# Nanobody variants against a Rhodobacterales YCII-related domain-containing protein

The target is a YCII-related domain-containing protein from Rhodobacterales.

Target sequence: MPVANVVMFEFETSADLENWAEWYKRDGPFPNNEISLFVKTGETSAFGIASYPTEEDRVSGGKLRDALVKGDVPFKIKEIIPFGGPVLVEFIDGVLFPKRVK

Starting nanobody, numbered sequentially along the chain: EVQLVESGGGLVQPGGSLRLSCAASGFDFIFYRMSWVRQAPGKGLEWVATINRRGNEKYYVDSVKGRFTISRDNAKKSLYLQMNSLRAEDTAVYYCARLSMLWKNPEGTEDVDHRGQGTLVTVSS

Backbone model:
Amino acid sequence: MPVANVVMFEFETSADLENWAEWYKRDGPFPNNEISLFVKTGETSAFGIASYPTEEDRVSGGKLRDALVKGDVPFKIKEIIPFGGPVLVEFIDGVLFPKRVK
Amino acid sequence: EVQLVESGGGLVQPGGSLRLSCAASGFDFIFYRMSWVRQAPGKGLEWVATINRRGNEKYYVDSVKGRFTISRDNAKKSLYLQMNSLRAEDTAVYYCARLSMLWKNPEGTEDVDHRGQGTLVTVSS
Repeated sequence: MPVANVVMFEFETSADLENWAEWYKRDGPFPNNEISLFVKTGETSAFGIASYPTEEDRVSGGKLRDALVKGDVPFKIKEIIPFGGPVLVEFIDGVLFPKRVK
Repeated sequence: EVQLVESGGGLVQPGGSLRLSCAASGFDFIFYRMSWVRQAPGKGLEWVATINRRGNEKYYVDSVKGRFTISRDNAKKSLYLQMNSLRAEDTAVYYCARLSMLWKNPEGTEDVDHRGQGTLVTVSS
């Protein structure tokens, strides 16, 4: 059963949000990520959704994110609020995914 | 403090092999693309190879394709260059290099933000 991190981001500036998006586009995702969305919700705010095949992968992805944002990086974040849980439903291009026909 | 320490250089005959290593410290190695760059005597800095942070995308300058292999071990914070079928024109000081997180071109030297002291490779004809 897939599991996901759902993360609320508040960046210090709009440039910081844009720098995160560019870095993630070029050098993401974190190991074993299956689906990743980074959705701009305001000038300096965004939501991230990242799915993984296992809880271990989800926890590892969260730890890597936390380590990244504490470093000397070109995307300063004011606040991160993470949530985690199982992915109950996935549709991709209108098709239920992963196909759990059992 | 960012530190990159190269090793494994030496004198080798044409056709020989060397394995270069680079130990990284002072930064979170797993978040950065890494490169090998080299400087031949009397020449400017030349890009050799780049590897993405996961190790699954690798780029090489044409002159080394098929002969050199870049690799990384994120658990050991180490970068490697396996050099086979060495030629006299491969003689250079080889530098381990870190790319800026805001890199634009992975196949060049313009986005390198740190490099080590280098290790000398001499291919004697």

However plausible they look, the structures and binding effects described here are computed, not measured.

## Arg33→Lys

In the prediction, Arg33→Lys appears to impair binding relative to the starting nanobody. Arg33, in CDR1, forms a salt bridge with target Asp27, rests against it, and hydrogen-bonds to the backbone of target Arg26. With lysine, the model finds no reliable binding arrangement. Lysine keeps the charge, so the loss may reflect a need for arginine's flat guanidinium group, which can bond to neighboring partners at once.

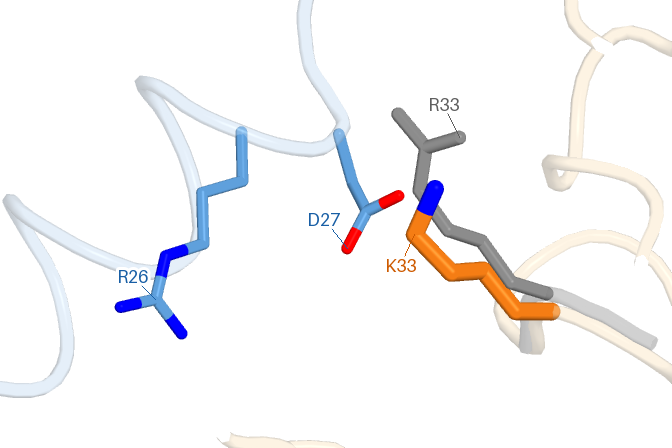
Arg33→Lys, with the old side chain in gray, the new one in orange, and target Arg26 and Asp27 in blue. Throughout, dashed lines are the polar contacts of just the one model drawn; the description keeps to bonds found in a majority of the models.

## Trp103→Gln

In this model, Trp103→Gln appears to leave the nanobody worse at binding. Trp103, in CDR3, lies against target Arg26, bonds to it through the backbone, and also hydrogen-bonds to target Asp27. The glutamine design cannot be placed with confidence. Glutamine can donate hydrogen bonds, but it probably cannot replace the broad surface that an indole ring offers an arginine.

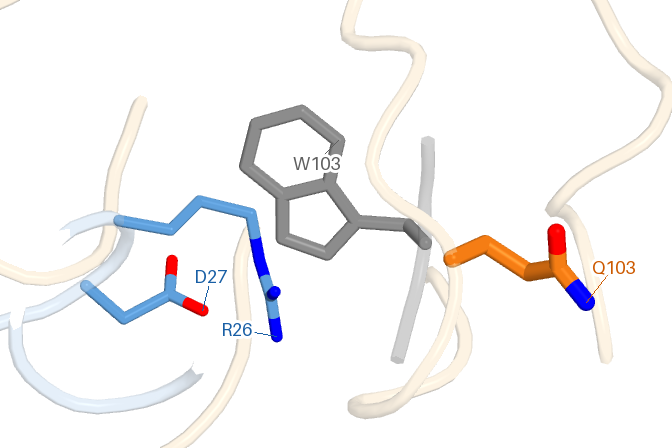
Trp103→Gln beside target Arg26 and Asp27.

## Arg53→Lys

The Arg53→Lys variant is predicted to bind less strongly. Arg53, in CDR2, hydrogen-bonds to the backbones of target Asp27 and Pro29 and presses against Asp27 and Phe30. Lysine gives no dependable structure to compare, although its shorter, narrower side chain may cover this stretch of the target less well.

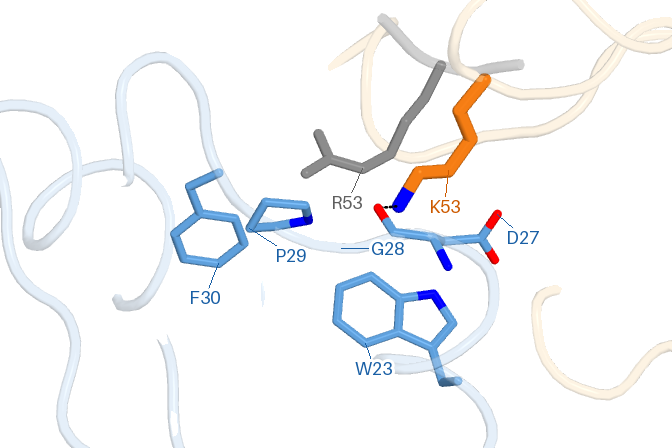
Arg53→Lys with target Asp27, Pro29 and Phe30.

## Arg33→Asn

For Arg33→Asn, the computed verdict is a loss. The geometry of the new complex is uncertain. Being neutral, asparagine cannot reproduce the salt bridge with target Asp27, and it is probably too short to reach the backbone of target Arg26.

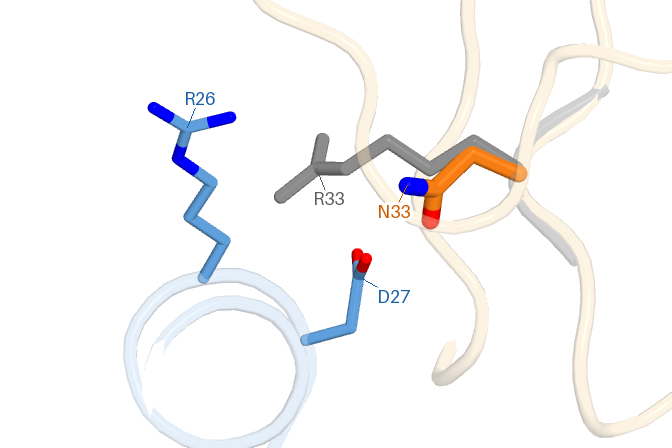
Arg33→Asn laid onto the earlier design's pose, near target Arg26 and Asp27.

## Met101→Asp

Met101→Asp appears to impair modelled binding. Met101, in CDR3, sits against a hydrophobic cluster of target Trp23, Val73, Pro74 and Phe75. The aspartate design yields no convincing complex. A likely cause is the cost of stripping water from a charged group among nonpolar side chains, added to the loss of methionine's packing.

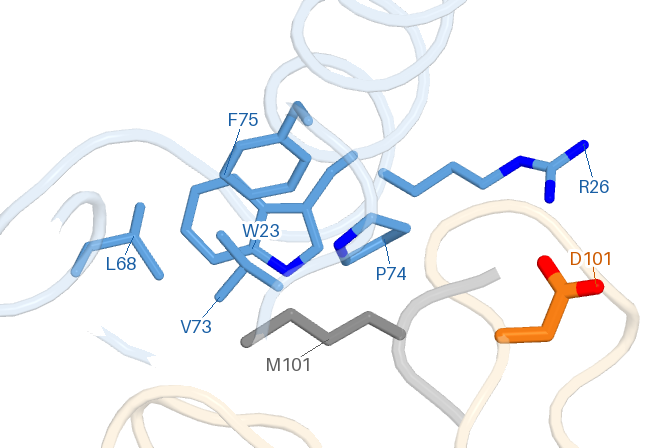
Met101→Asp laid onto the earlier design's pose, among target Trp23, Val73, Pro74 and Phe75.

## Arg33→Tyr

In this model, Arg33→Tyr leaves the nanobody a poorer binder. No trustworthy placement emerges. Tyrosine offers bulk and a hydroxyl group, but it lacks the positive charge with which arginine pairs with target Asp27, and this plausibly contributes to the loss.

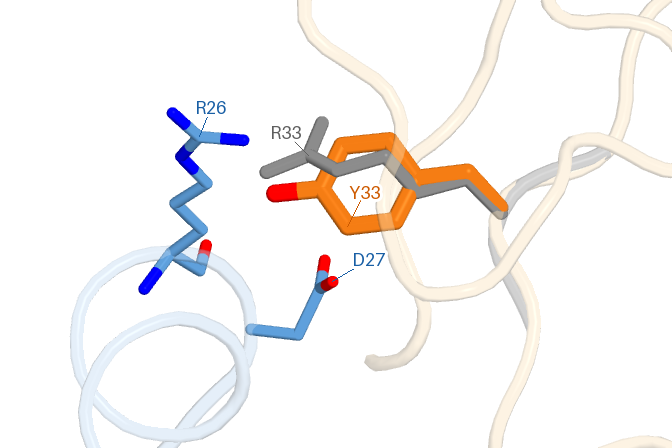
Arg33→Tyr laid onto the earlier design's pose, beside target Arg26 and Asp27.

## Arg53→Trp

The Arg53→Trp variant is expected to bind more strongly. Tryptophan keeps the hydrogen bond to the target's Asp27 backbone and the packing against Asp27 and Phe30. It gives up the bond to target Pro29 and adds contact with Pro31, while nanobody Phe31 loses touch with target Trp23. The indole may suit this site because it can still donate a hydrogen bond while covering a nonpolar part of the loop. This design replaces the starting nanobody as the current lead.

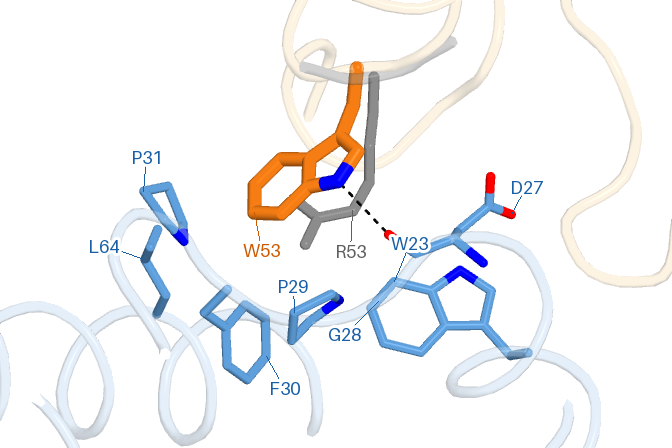
Arg53→Trp with target Asp27, Pro29, Phe30 and Pro31.

## Phe31→Tyr

The predicted verdict on Phe31→Tyr is a large loss against the current lead. Phe31, in CDR1, rests on Leu64, Ala67 and Leu68 of a target helix. Tyrosine adds only a hydroxyl, yet the model no longer settles on a binding mode. That group may crowd the site or become buried without a polar partner.

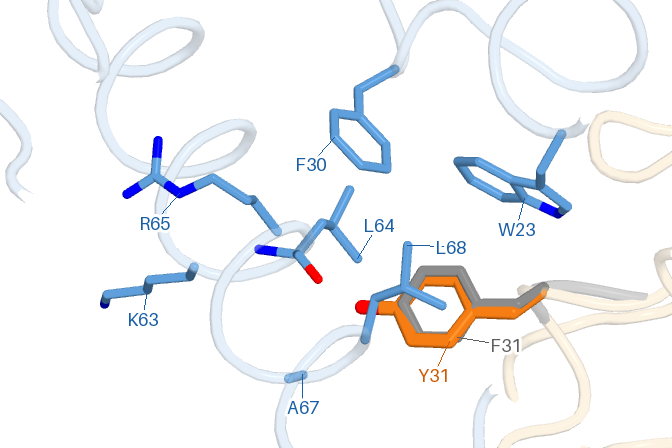
Phe31→Tyr laid onto the earlier design's pose, against target Leu64, Ala67 and Leu68.

## Trp103→Gly

Trp103→Gly appears to impair predicted binding severely. In the current lead, Trp103 both packs against and hydrogen-bonds to target Arg26 and Asp27. Glycine removes the side chain and may loosen CDR3, and the resulting complex is poorly defined. Together with the glutamine result, this suggests that the ring itself matters.

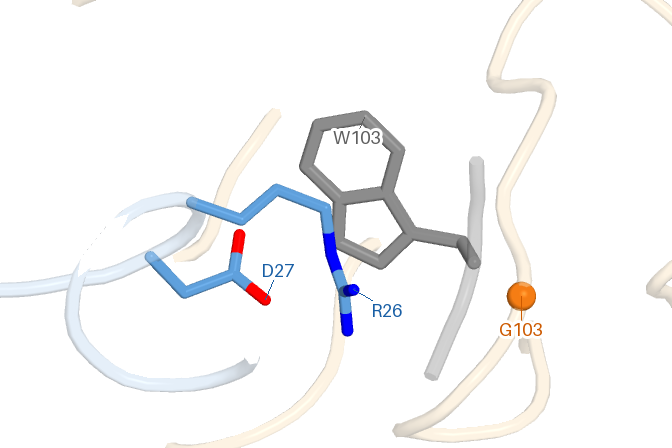
Trp103→Gly next to target Arg26 and Asp27.

## Arg54→Lys

In this model, Arg54→Lys appears to leave the nanobody better at binding. Arg54, in CDR2, only grazes target Pro29, whereas lysine hydrogen-bonds to the backbones of target Gly28 and Pro29. Its compact ammonium group may fit the loop's carbonyls more readily. The gain comes even though nanobody Met101 loses contact with target Phe75. The current lead now carries Trp53 and Lys54.

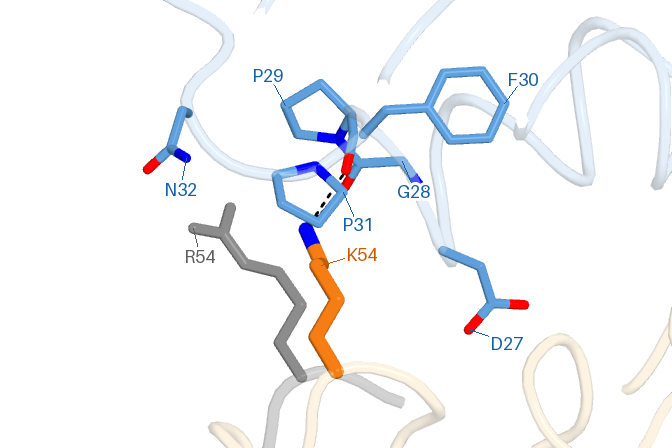
Arg54→Lys along target Gly28, Pro29 and Pro31.

## Arg33→Tyr revisited

Built on the current lead, the Arg33→Tyr variant is predicted to bind far less strongly. Arginine still supplies the salt bridge to target Asp27 and the bond to the Arg26 backbone, and tyrosine again produces no credible arrangement. The CDR2 swaps do not seem to make these interactions dispensable.

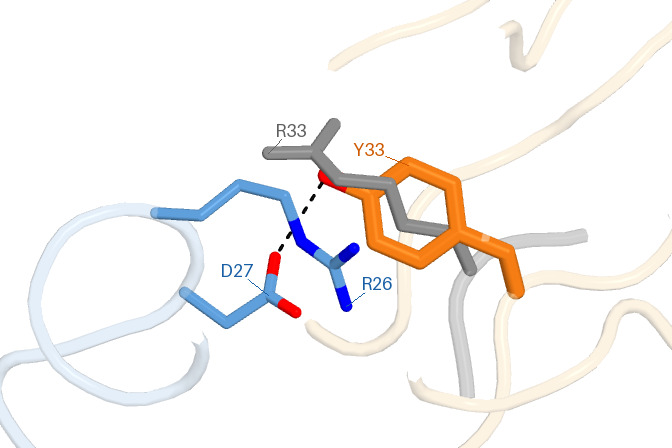
Arg33→Tyr facing target Arg26 and Asp27.

## Phe31→Leu

For Phe31→Leu, the computed result is a large loss. Leucine keeps contact with target Leu64 and Leu68, loses Ala67, and picks up Trp23 and Phe30. Nanobody Ile30 also comes to rest on target Leu64. The new contacts do not compensate, perhaps because a branched side chain matches the helix surface less well than a flat ring.

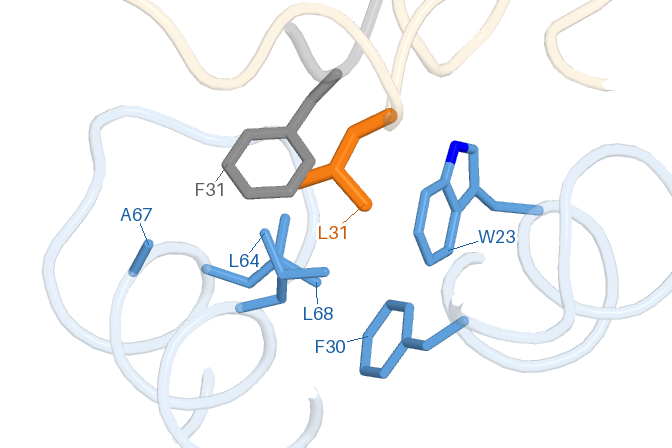
Phe31→Leu among target Trp23, Phe30, Leu64, Ala67 and Leu68.

## Tyr32→Arg

Tyr32→Arg appears to improve modelled binding. Tyr32, in CDR1, only brushes target Asp72, and arginine makes no consistent target contact, so direct contacts do not explain the gain. Elsewhere, nanobody Met101 regains target Phe75 and nanobody Lys104 settles against target Arg26. An indirect effect on CDR3 is possible, as is longer-range attraction to target Asp72. Arg32 joins Trp53 and Lys54 in the current lead.

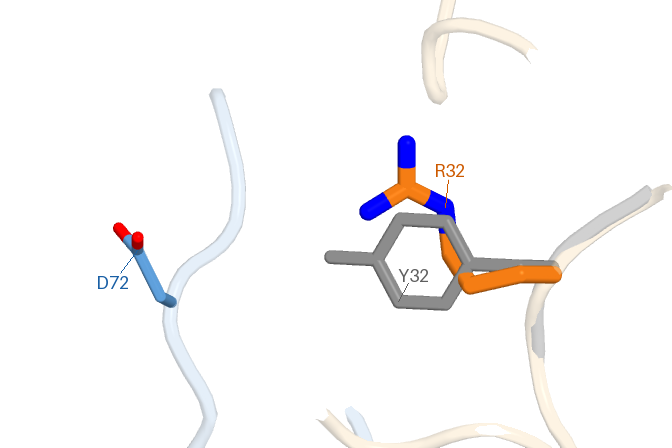
Tyr32→Arg near target Asp72.

## Arg33→Lys revisited

In this model, Arg33→Lys leaves the nanobody worse at binding than the current lead. This time the complex is interpretable: lysine retains the salt bridge with target Asp27 but loses the hydrogen bond to the Arg26 backbone. This supports the inference that charge is only part of what arginine contributes.

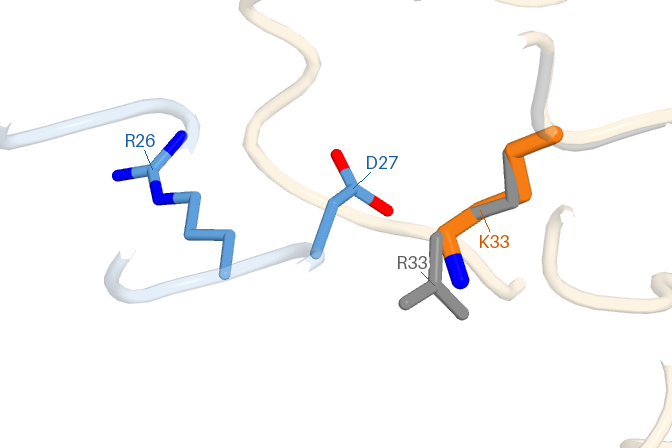
Arg33→Lys with target Arg26 and Asp27.

## Phe31→Leu revisited

With Arg32 beside it, the Phe31→Leu swap is again expected to weaken binding greatly. Leucine makes the same exchange of target Ala67 for Trp23 and Phe30. In addition, nanobody Lys54 loses its packing with target Pro31, and nanobody Lys104 parts from target Arg26. The side chain at position 31 may therefore influence how the other loops sit.

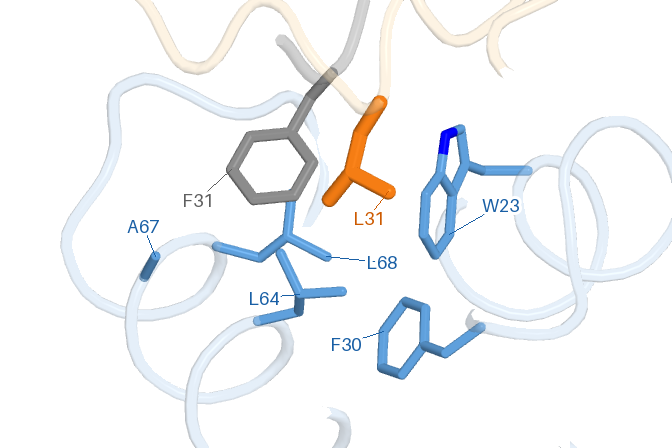
Phe31→Leu surrounded by target Trp23, Phe30, Leu64, Ala67 and Leu68.

## Asp28→Asn

The predicted verdict on Asp28→Asn is a loss. Nanobody Asp28, in CDR1, makes only glancing contact with target Gly71, and asparagine makes similarly faint contact with target Ala67. These contacts do not account for the result. The swap preserves size while removing a negative charge, so an electrostatic cause is possible.

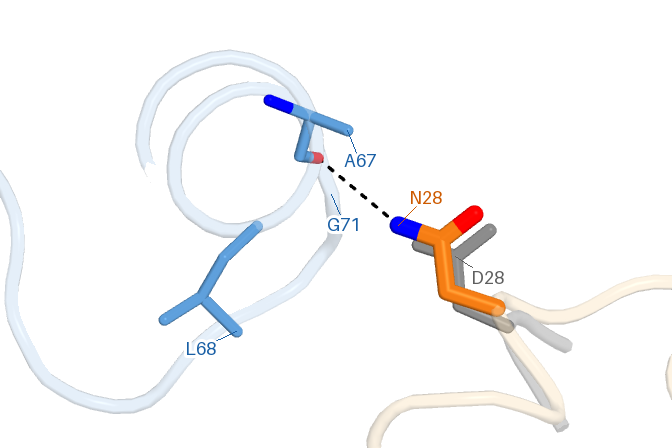
Asp28→Asn near target Ala67, Leu68 and Gly71.

## Phe31→Met

Phe31→Met appears to impair computed binding sharply. Methionine keeps target Leu64 but trades Ala67 and Leu68 for Trp23 and Phe30. Nanobody Asp28 and Ile30 gain contacts with target Leu64 and Pro31, respectively. However, nanobody Lys54 loses its bond to target Pro29 and its packing with Pro31, and nanobody Trp103 no longer packs against target Asp27. A flexible hydrophobic chain seems unable to hold the arrangement that the ring supports.

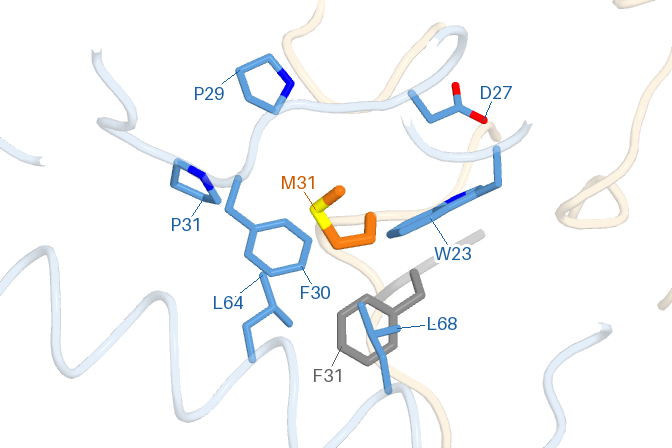
Phe31→Met with target Trp23, Phe30, Leu64 and Leu68.

## Asp28→Arg

In this model, Asp28→Arg appears to leave the nanobody far worse at binding. Arginine replaces the faint contact with target Gly71 with a hydrogen bond to the target's Ala67 backbone, while nanobody Lys104 loses target Arg26. An added hydrogen bond thus need not signal a better design. The decline from aspartate through asparagine to arginine suggests a preference for negative charge here, although no charged partner is evident.

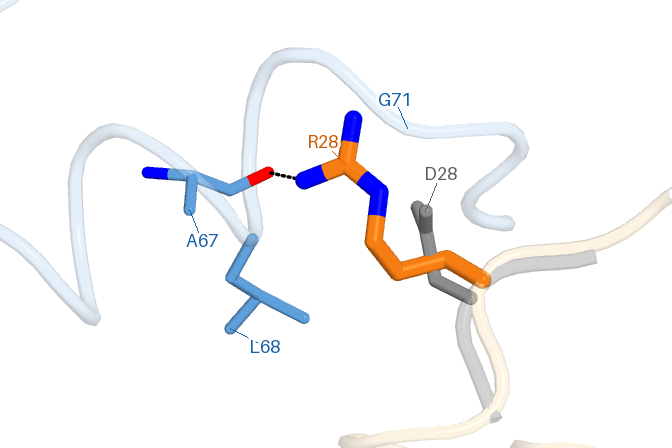
Asp28→Arg beside target Ala67, Leu68 and Gly71.

## Phe31→Val

For Phe31→Val, the modelled verdict is a large loss. Valine touches target Trp23 and Phe30 but gives up Leu64, Ala67 and Leu68. Nanobody Ile30 and Met101 partly fill in at target Leu64 and Leu68, respectively. Meanwhile, nanobody Lys54 loses its bond to target Pro29 and its contact with Pro31, and nanobody Lys104 leaves target Arg26. Valine is probably too small to stand in for the ring.

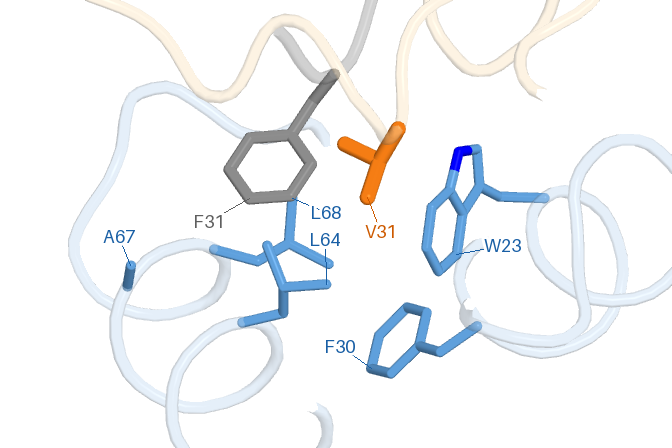
Phe31→Val among target Trp23, Phe30, Leu64, Ala67 and Leu68.

## The final design and the target's preferences

The best design combines Tyr32→Arg, Arg53→Trp and Arg54→Lys. It is predicted to bind far better than the starting nanobody, and its interface is modelled with moderate confidence.

Final sequence: EVQLVESGGGLVQPGGSLRLSCAASGFDFIFRRMSWVRQAPGKGLEWVATINWKGNEKYYVDSVKGRFTISRDNAKKSLYLQMNSLRAEDTAVYYCARLSMLWKNPEGTEDVDHRGQGTLVTVSS

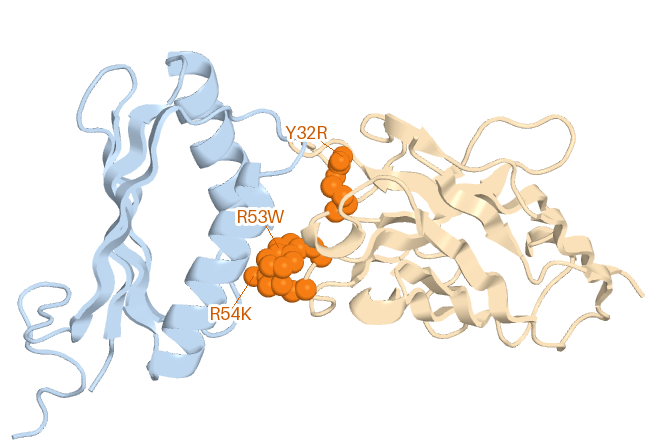
The whole final complex, with the target in pale blue, the nanobody in pale orange, and the side chains that differ from the start as orange spheres.

The predictions favor a binder that grips target Arg26 and Asp27 with arginine at position 33 and tryptophan at 103, supported by Lys104. Along the adjoining target loop, from Gly28 to Pro31, they favor tryptophan at 53 for broad packing and lysine at 54 for hydrogen bonds to the backbone.

The target's nonpolar surfaces appear to call for closely fitted hydrophobic side chains. Nanobody Phe31 covers target Leu64, Ala67 and Leu68, while nanobody Met101 meets target Trp23, Pro74 and Phe75. Nanobody Leu102 extends that patch toward target Asn19 and Glu22, although no swap tests it. At the rim, the binder fares best with Arg32 and Asp28, for reasons the contacts leave unclear.

The predictions argue against lysine, asparagine or tyrosine at binder position 33, lysine at 53, aspartate at 101, removal of the ring at 103, and asparagine or arginine at 28. At position 31, tyrosine, leucine, methionine and valine all bring large predicted losses, so the favored choice is the unmodified aromatic ring of phenylalanine.